User: The target is a DUF309 domain-containing protein: MYSEAYIDYLVHFHGLRDYFECHEILEEHWKENPRGERKLHWVGLIQVAVGLYHHRRSNFIGADRMISNAIRIITTERNELEKLSIDVDQLLFDLSHEQNLINSKAPYAGFEIPINNNDLLEKCRERCTELGCIYGSFSDLSNDDLVHRHTRRDRTEVLEERKEQYRIRQQKRNG
The starting binder is a nanobody, numbered sequentially along its chain: EVQLVESGGGVVQPGGSLRLSCVASRITLSDHIMAWYRQTPGNQRDWLATISSTGRTRYADSVKGRFTVSRDNAKNTVYLQMNSLRPEDTALYYCRDMTYGYWGQGTLVTVSS

Here is the predicted structure of the unmutated complex.
Amino acid sequence: MYSEAYIDYLVHFHGLRDYFECHEILEEHWKENPRGERKLHWVGLIQVAVGLYHHRRSNFIGADRMISNAIRIITTERNELEKLSIDVDQLLFDLSHEQNLINSKAPYAGFEIPINNNDLLEKCRERCTELGCIYGSFSDLSNDDLVHRHTRRDRTEVLEERKEQYRIRQQKRNG
Amino acid sequence: EVQLVESGGGVVQPGGSLRLSCVASRITLSDHIMAWYRQTPGNQRDWLATISSTGRTRYADSVKGRFTVSRDNAKNTVYLQMNSLRPEDTALYYCRDMTYGYWGQGTLVTVSS
């Protein structure tokens, strides 16, 4: 059984190519977990989306940081990601290629998360149809709204969320 | 400390073959993605080949069909078999742990008559 947050993540990732929304969806879902229970595999998937967001904007330093962190997390959280029907070997393989593109400052060319469950894919395609998009469509770099989404949004909400995440991390750093 | 140590480099004639080895210490490679790169003086390191933990492989176009990456997890070792070598393959060859970003020190391959 797949959470609605995960289905929404896949739909925004592959249908709308809205990587900022991918980050928001899974960050909210991740924060639902008890403090002593961390589901790091969500952080890995968040970082894939955030890395692609940066790559598409030619922020190669930010992209490299996020994709490198994602590779490490996904490697250690393999079992949880396999429960999400992700072909983890293929994902890591494709992420390492993405990292090479970023390091050579090659332009963004799109990315697919390898899903190996047809029922999940069908649910994602149905949800894309409801949203008016096509699952697996190529990222439209001429769509100014998608590429620059966060520069058009009220930054107050983003800054307040970052402050809350920082505060949560400081509270977890007792030691 | 973690070390990746390449070996097997040397001097070979055009058309020849070499097999490079990359042995890891203080880290177990069995679930890591490993890659080979090369570097000529004054240039960036060029990616050549990648191998996943389960043996899936990908190659740069410049070496596809001539180079083969493989692994032996029991020996904690990754290999690069290089066939049909050309003078432009002359370079310092590195292995890399793509999962954690470690690099080896490199082994020199010279292809000349």
Nothing here is measured in a lab: the structures are predicted, and each effect is judged from the computed interface.

What does T57P do in the binder's CDR2?

Advisor: Predicted affinity is much lower, so the starting design remains the running best. T57 only grazes the target's F93, and the proline variant cannot be placed reliably. Proline removes a backbone NH and restricts the chain, which may disturb the neighbouring binder residues R56 and R58, both in contact with the target.

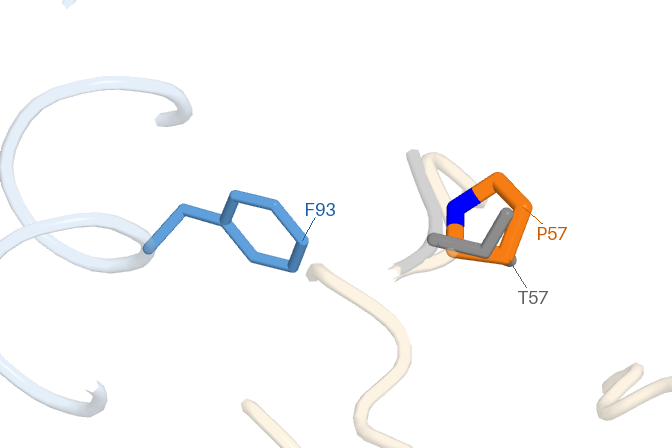
T57P near the target's F93, laid onto the earlier pose, with the old side chain gray, the new one orange and target residues blue. Dashes in these pictures mark polar contacts in a single prediction; the text follows the consensus of the predictions, so the two can differ.

User: What about G101Q, in CDR3?

Advisor: It gives much higher predicted affinity and becomes the running best. Glycine makes no consistent contact, whereas glutamine rests against the target's S68 and hydrogen-bonds to its Q99. A long side chain ending in an amide seems well suited to these polar partners. Elsewhere, the binder's I33 gains contact with the target's S96, and the binder's R96 forms a hydrogen bond to the target's N103.

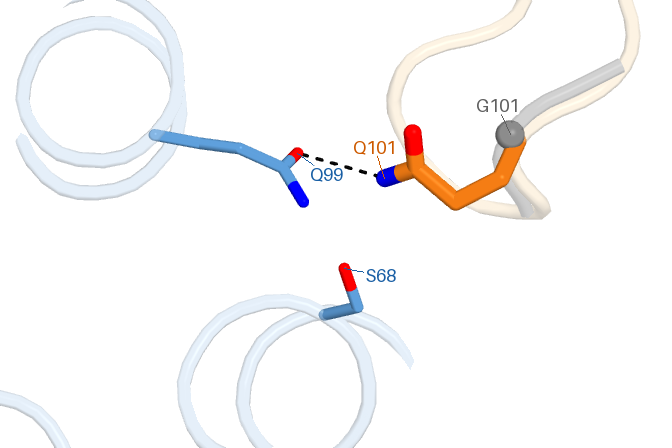
G101Q with the target's S68 and Q99, the old binder laid onto the new pose.

User: How does D31H/T54H fare, changing CDR1 and CDR2 together?

Advisor: Predicted affinity ends up far lower, and the pair is dropped. D31 lies at the fringe of the target's T75, while T54 sits against its D89. With both histidines, no dependable binding arrangement emerges. A ring may be too bulky at either site, but this design cannot separate the two.

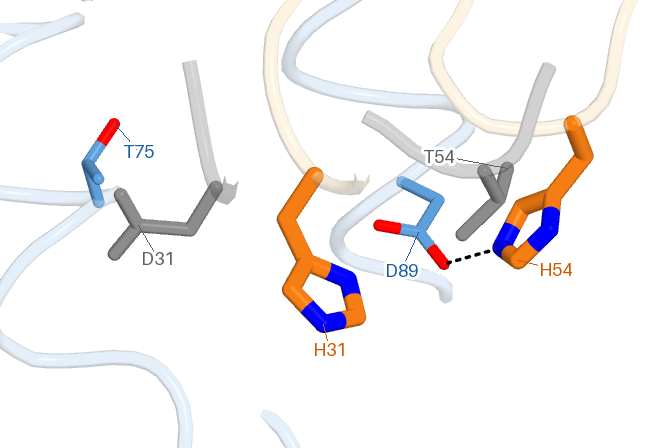
D31H and T54H with the target's T75 and D89.

User: And M98L, in CDR3?

Advisor: This design has much lower predicted affinity, so methionine stays. M98 lies against the target's S96, while leucine only brushes I71, S96 and Q99. In this background, the flexible, unbranched methionine may reach a surface that the shorter leucine fits poorly.

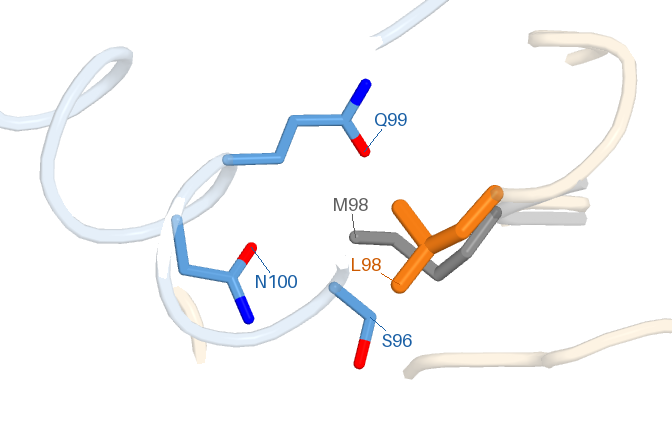
M98L with the target's S96, Q99 and N100.

User: What happens with T54I alone?

Advisor: Predicted affinity is far lower, and the running best is unchanged. The binder's T54 contacts the target's D89, and with isoleucine the complex becomes uncertain. Both side chains are branched, but isoleucine is larger and has no hydroxyl, probably a poor exchange beside a carboxylate.

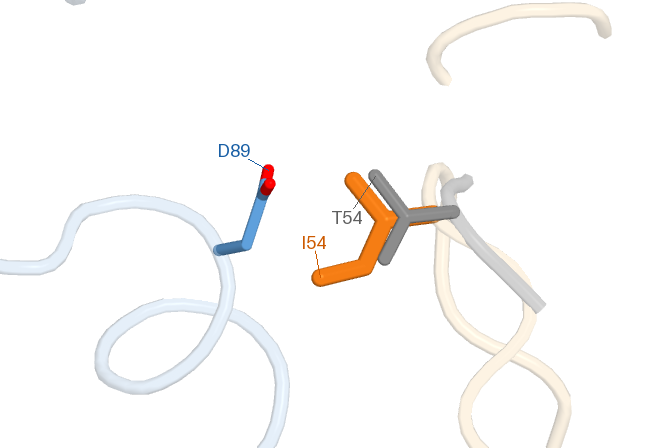
T54I by the target's D89, laid onto the earlier pose.

User: What does D31I do?

Advisor: Predicted affinity is higher, so D31I joins G101Q in the running best. Aspartate hardly reaches the target's T75, but isoleucine settles against it, plausibly because a nonpolar side chain suits threonine's methyl group.

Other shifts may contribute. The binder's I33 trades the target's S96 for F93, and its framework residues Y37 and Q44 come to rest on the target's N100 and S104, respectively. The binder's R56 lets go of the target's Q90.

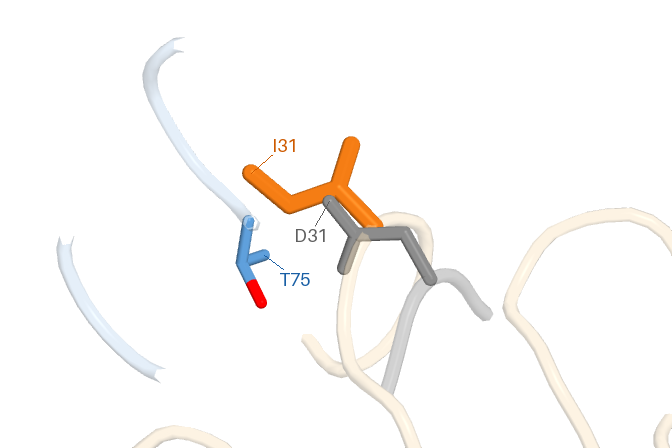
D31I with the target's T75.

User: How about S52T, in CDR2?

Advisor: Predicted affinity is essentially unchanged, and the substitution is not kept. Threonine preserves serine's contacts with the target's D89 and F93 and adds a hydrogen bond to D89. However, the binder's I33 loses F93, and its S53 loses a hydrogen bond to the target's R78, so gains and losses may cancel.

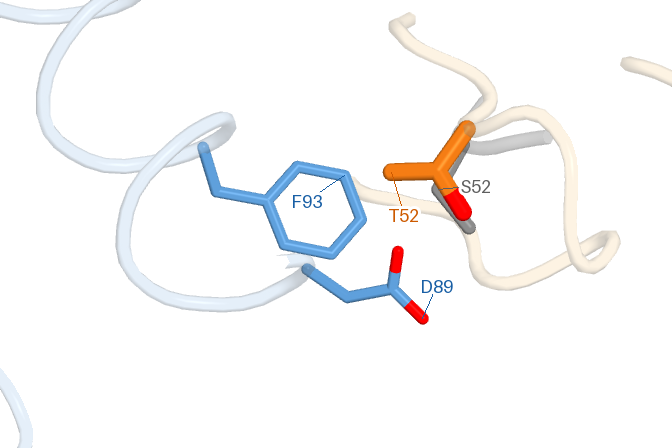
S52T with the target's D89 and F93.

User: And R56H, in the same loop?

Advisor: The result is much lower predicted affinity, so arginine stays. R56 forms salt bridges with the target's D87 and D89 and leans on D89 and F93. The histidine variant has no trustworthy placement. Being shorter and mostly uncharged at neutral pH, histidine probably cannot span the two acids.

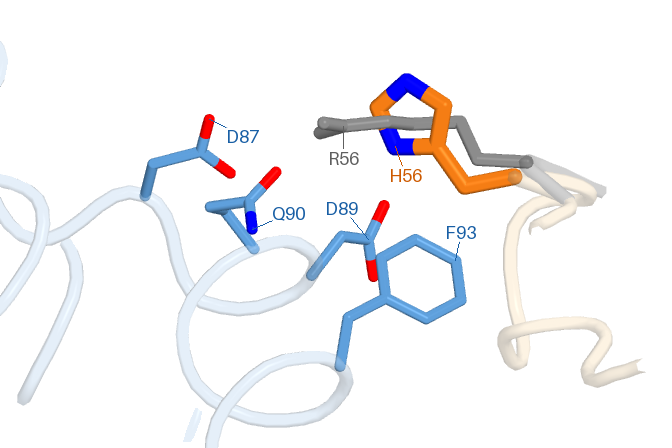
R56H near the target's D87, D89, Q90 and F93, laid onto the earlier pose.

User: What comes of S52T/M98L?

Advisor: Predicted affinity stays about level, and the running best stands. T52 again hydrogen-bonds to the target's D89, and L98 again only skims I71, S96 and Q99. The binder's T99 gains the target's R72, while its I31, I33 and S53 lose T75, F93 and R78, respectively.

The large penalty seen earlier with M98L is absent, although leucine's contacts look no better. Its effect seems to depend on the background, which now includes both I31 and T52.

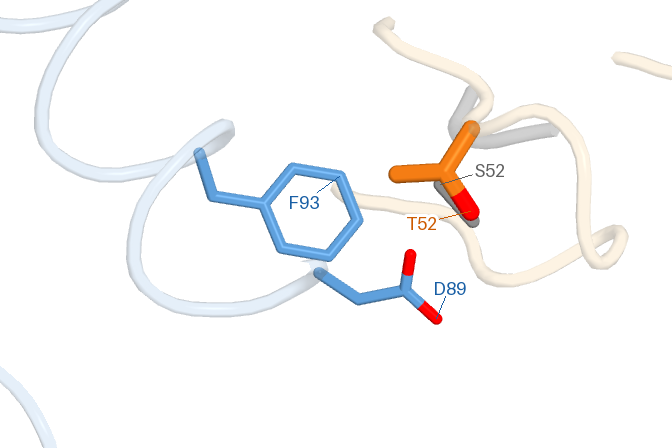
The S52T substitution of this design, with the target's D89 and F93.

User: What about I31Q?

Advisor: Glutamine makes predicted affinity much lower, so isoleucine is retained. Like the original aspartate, Q31 makes only glancing contact with the target's T75. The accompanying shifts also reverse: the binder's I33 returns from F93 to S96, its R56 regains Q90, and its Y37 and Q44 lose their packing against N100 and S104. This suggests that nonpolar character matters here, beyond simply removing a charge.

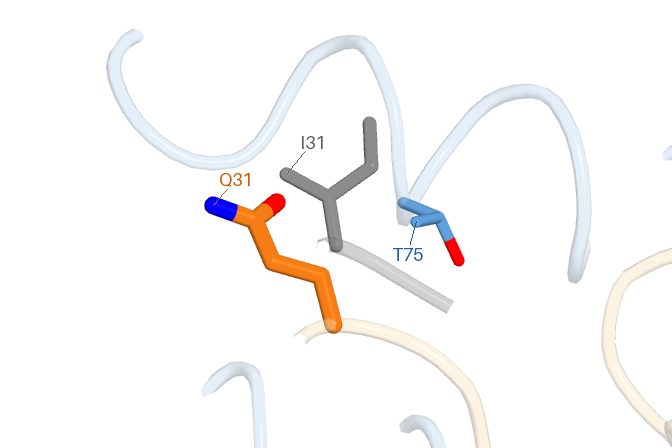
I31Q with the target's T75.

User: How does I33L do, in CDR1?

Advisor: Predicted affinity is lower, and this design is set aside. Isoleucine touches the target's L92 and F93, whereas leucine touches D89 and L92, and the binder shifts position. Its I31 gains the target's T76 and its W47 gains F93, but Y37 and Q44 lose their hold on the target's N100 and S104. The binder's R56 also approaches the target's R78, bringing like charges together. The shift may cost more than the local change does.

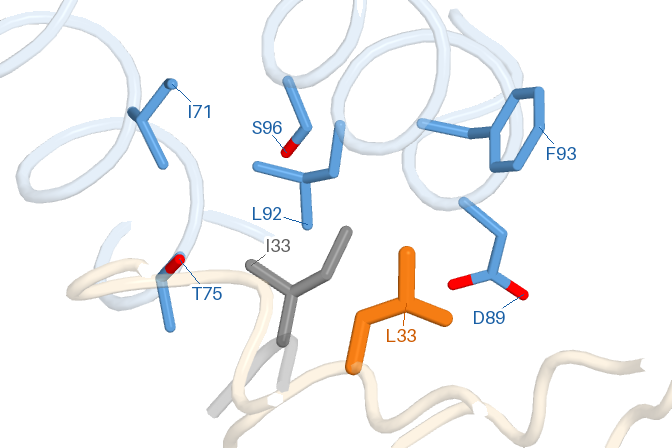
I33L with the target's I71, T75, D89, L92, F93 and S96.

User: And I33F?

Advisor: With phenylalanine, predicted affinity is far lower, so the running best keeps I33. The ring maintains contact with the target's L92 and F93 and adds D89, while the binder's S52 loses D89. Crowding is possible, but these contacts do not readily explain so large a drop.

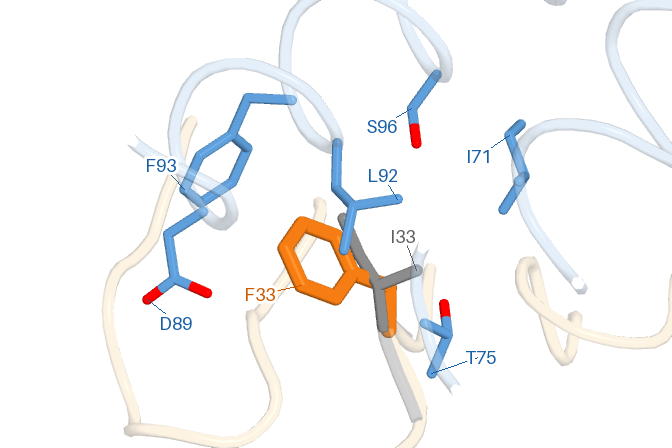
I33F with the target's I71, T75, D89, L92, F93 and S96.

User: What does I31V/Q101Y give?

Advisor: It gives much lower predicted affinity, and neither substitution is kept. Beforehand, I31 meets the target's T75, and Q101 meets S68 and hydrogen-bonds to Q99. Afterwards, the binder's position is uncertain. Valine shortens one side chain and tyrosine replaces an amide with a bulky ring, so either or both could be responsible.

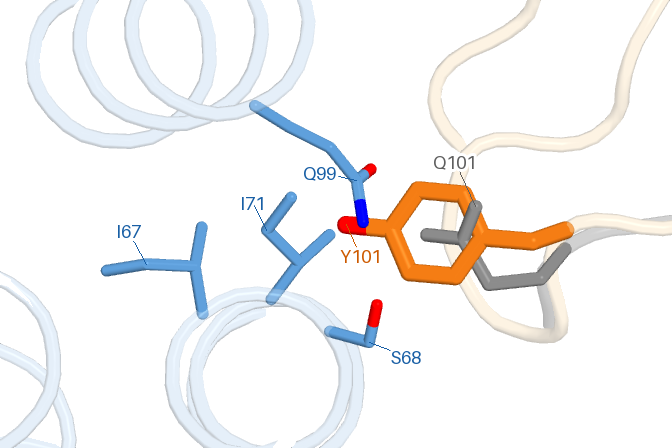
The Q101Y substitution near the target's I67, S68, I71 and Q99, laid onto the earlier pose.

User: What about I33L/S52T?

Advisor: Predicted affinity is higher, and the pair enters the running best. L33 keeps the target's L92 but gives up F93, while T52 lies against F93 and D89 and hydrogen-bonds to D89. The binder's T99 gains the target's R72, and its I31 loses T75.

Separately, I33L lowers predicted affinity and S52T leaves it level, so the gain belongs to the combination. T52 may steady the binder enough to accommodate leucine, since the framework contacts lost with I33L alone now survive.

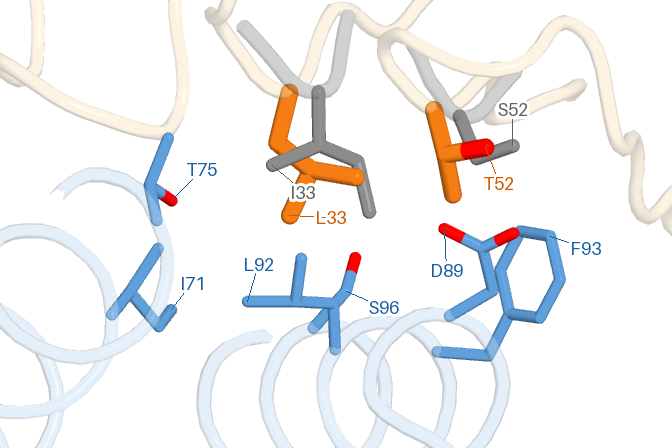
I33L and S52T with the target's I71, T75, D89, L92, F93 and S96.

User: And T50N, in CDR2?

Advisor: Predicted affinity is much lower, so threonine stays. T50 rests on the target's F93, and the asparagine variant yields no convincing complex. Threonine's methyl group probably suits that aromatic ring better than a polar amide does.

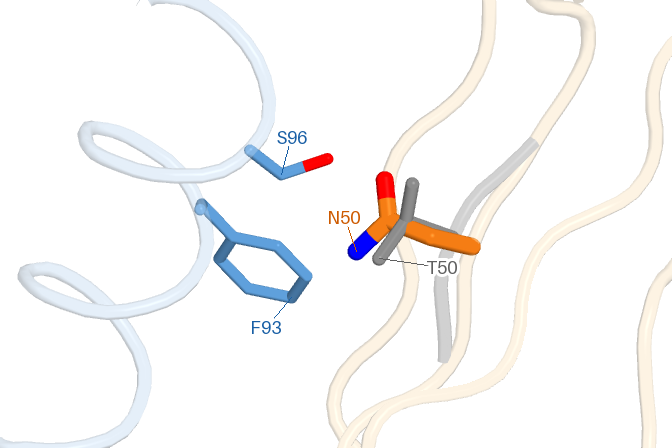
T50N near the target's F93 and S96, laid onto the earlier pose.

User: Which design is best overall, and what does this target want from a binder?

Advisor: The best carries D31I/I33L/S52T/G101Q, with a confidently modelled interface and much higher predicted affinity than the start: EVQLVESGGGVVQPGGSLRLSCVASRITLSIHLMAWYRQTPGNQRDWLATITSTGRTRYADSVKGRFTVSRDNAKNTVYLQMNSLRPEDTALYYCRDMTYQYWGQGTLVTVSS

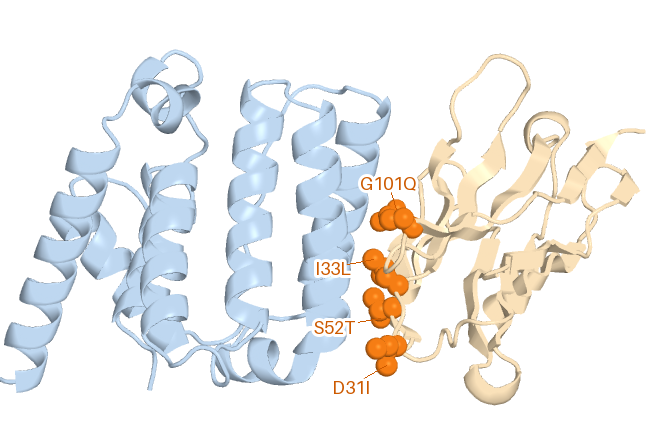
The final complex, with the target pale blue, the binder pale orange and side chains that differ from the start as orange spheres.

The predictions favor compact side chains around the target's L92 and F93: threonine at binder position 50, and leucine at 33 provided it comes with threonine at 52. At the target's acidic D87 and D89, they favor arginine at 56 for salt bridges and hydroxyls at 52 and 54 for hydrogen bonds to D89. The binder's R58 adds contacts with Q90 and F93.

In CDR3, glutamine at 101 brings the largest predicted gain, reaching the target's S68 and Q99. The binder's T99 and Y100 cover the target's R72, with T99 also hydrogen-bonding to T75, and methionine is the safer choice at 98, against S96. Isoleucine is favored at 31, although its T75 contact is absent from the final model. The framework contributes too, with Y37 and W47 on the target's N100 and Q44 on S104.

The predictions argue against proline at binder position 57, histidine at 56, isoleucine at 54, asparagine at 50, phenylalanine at 33 and polar side chains at 31. They also favor judging a substitution in context, because its effect can change with the rest of the binder.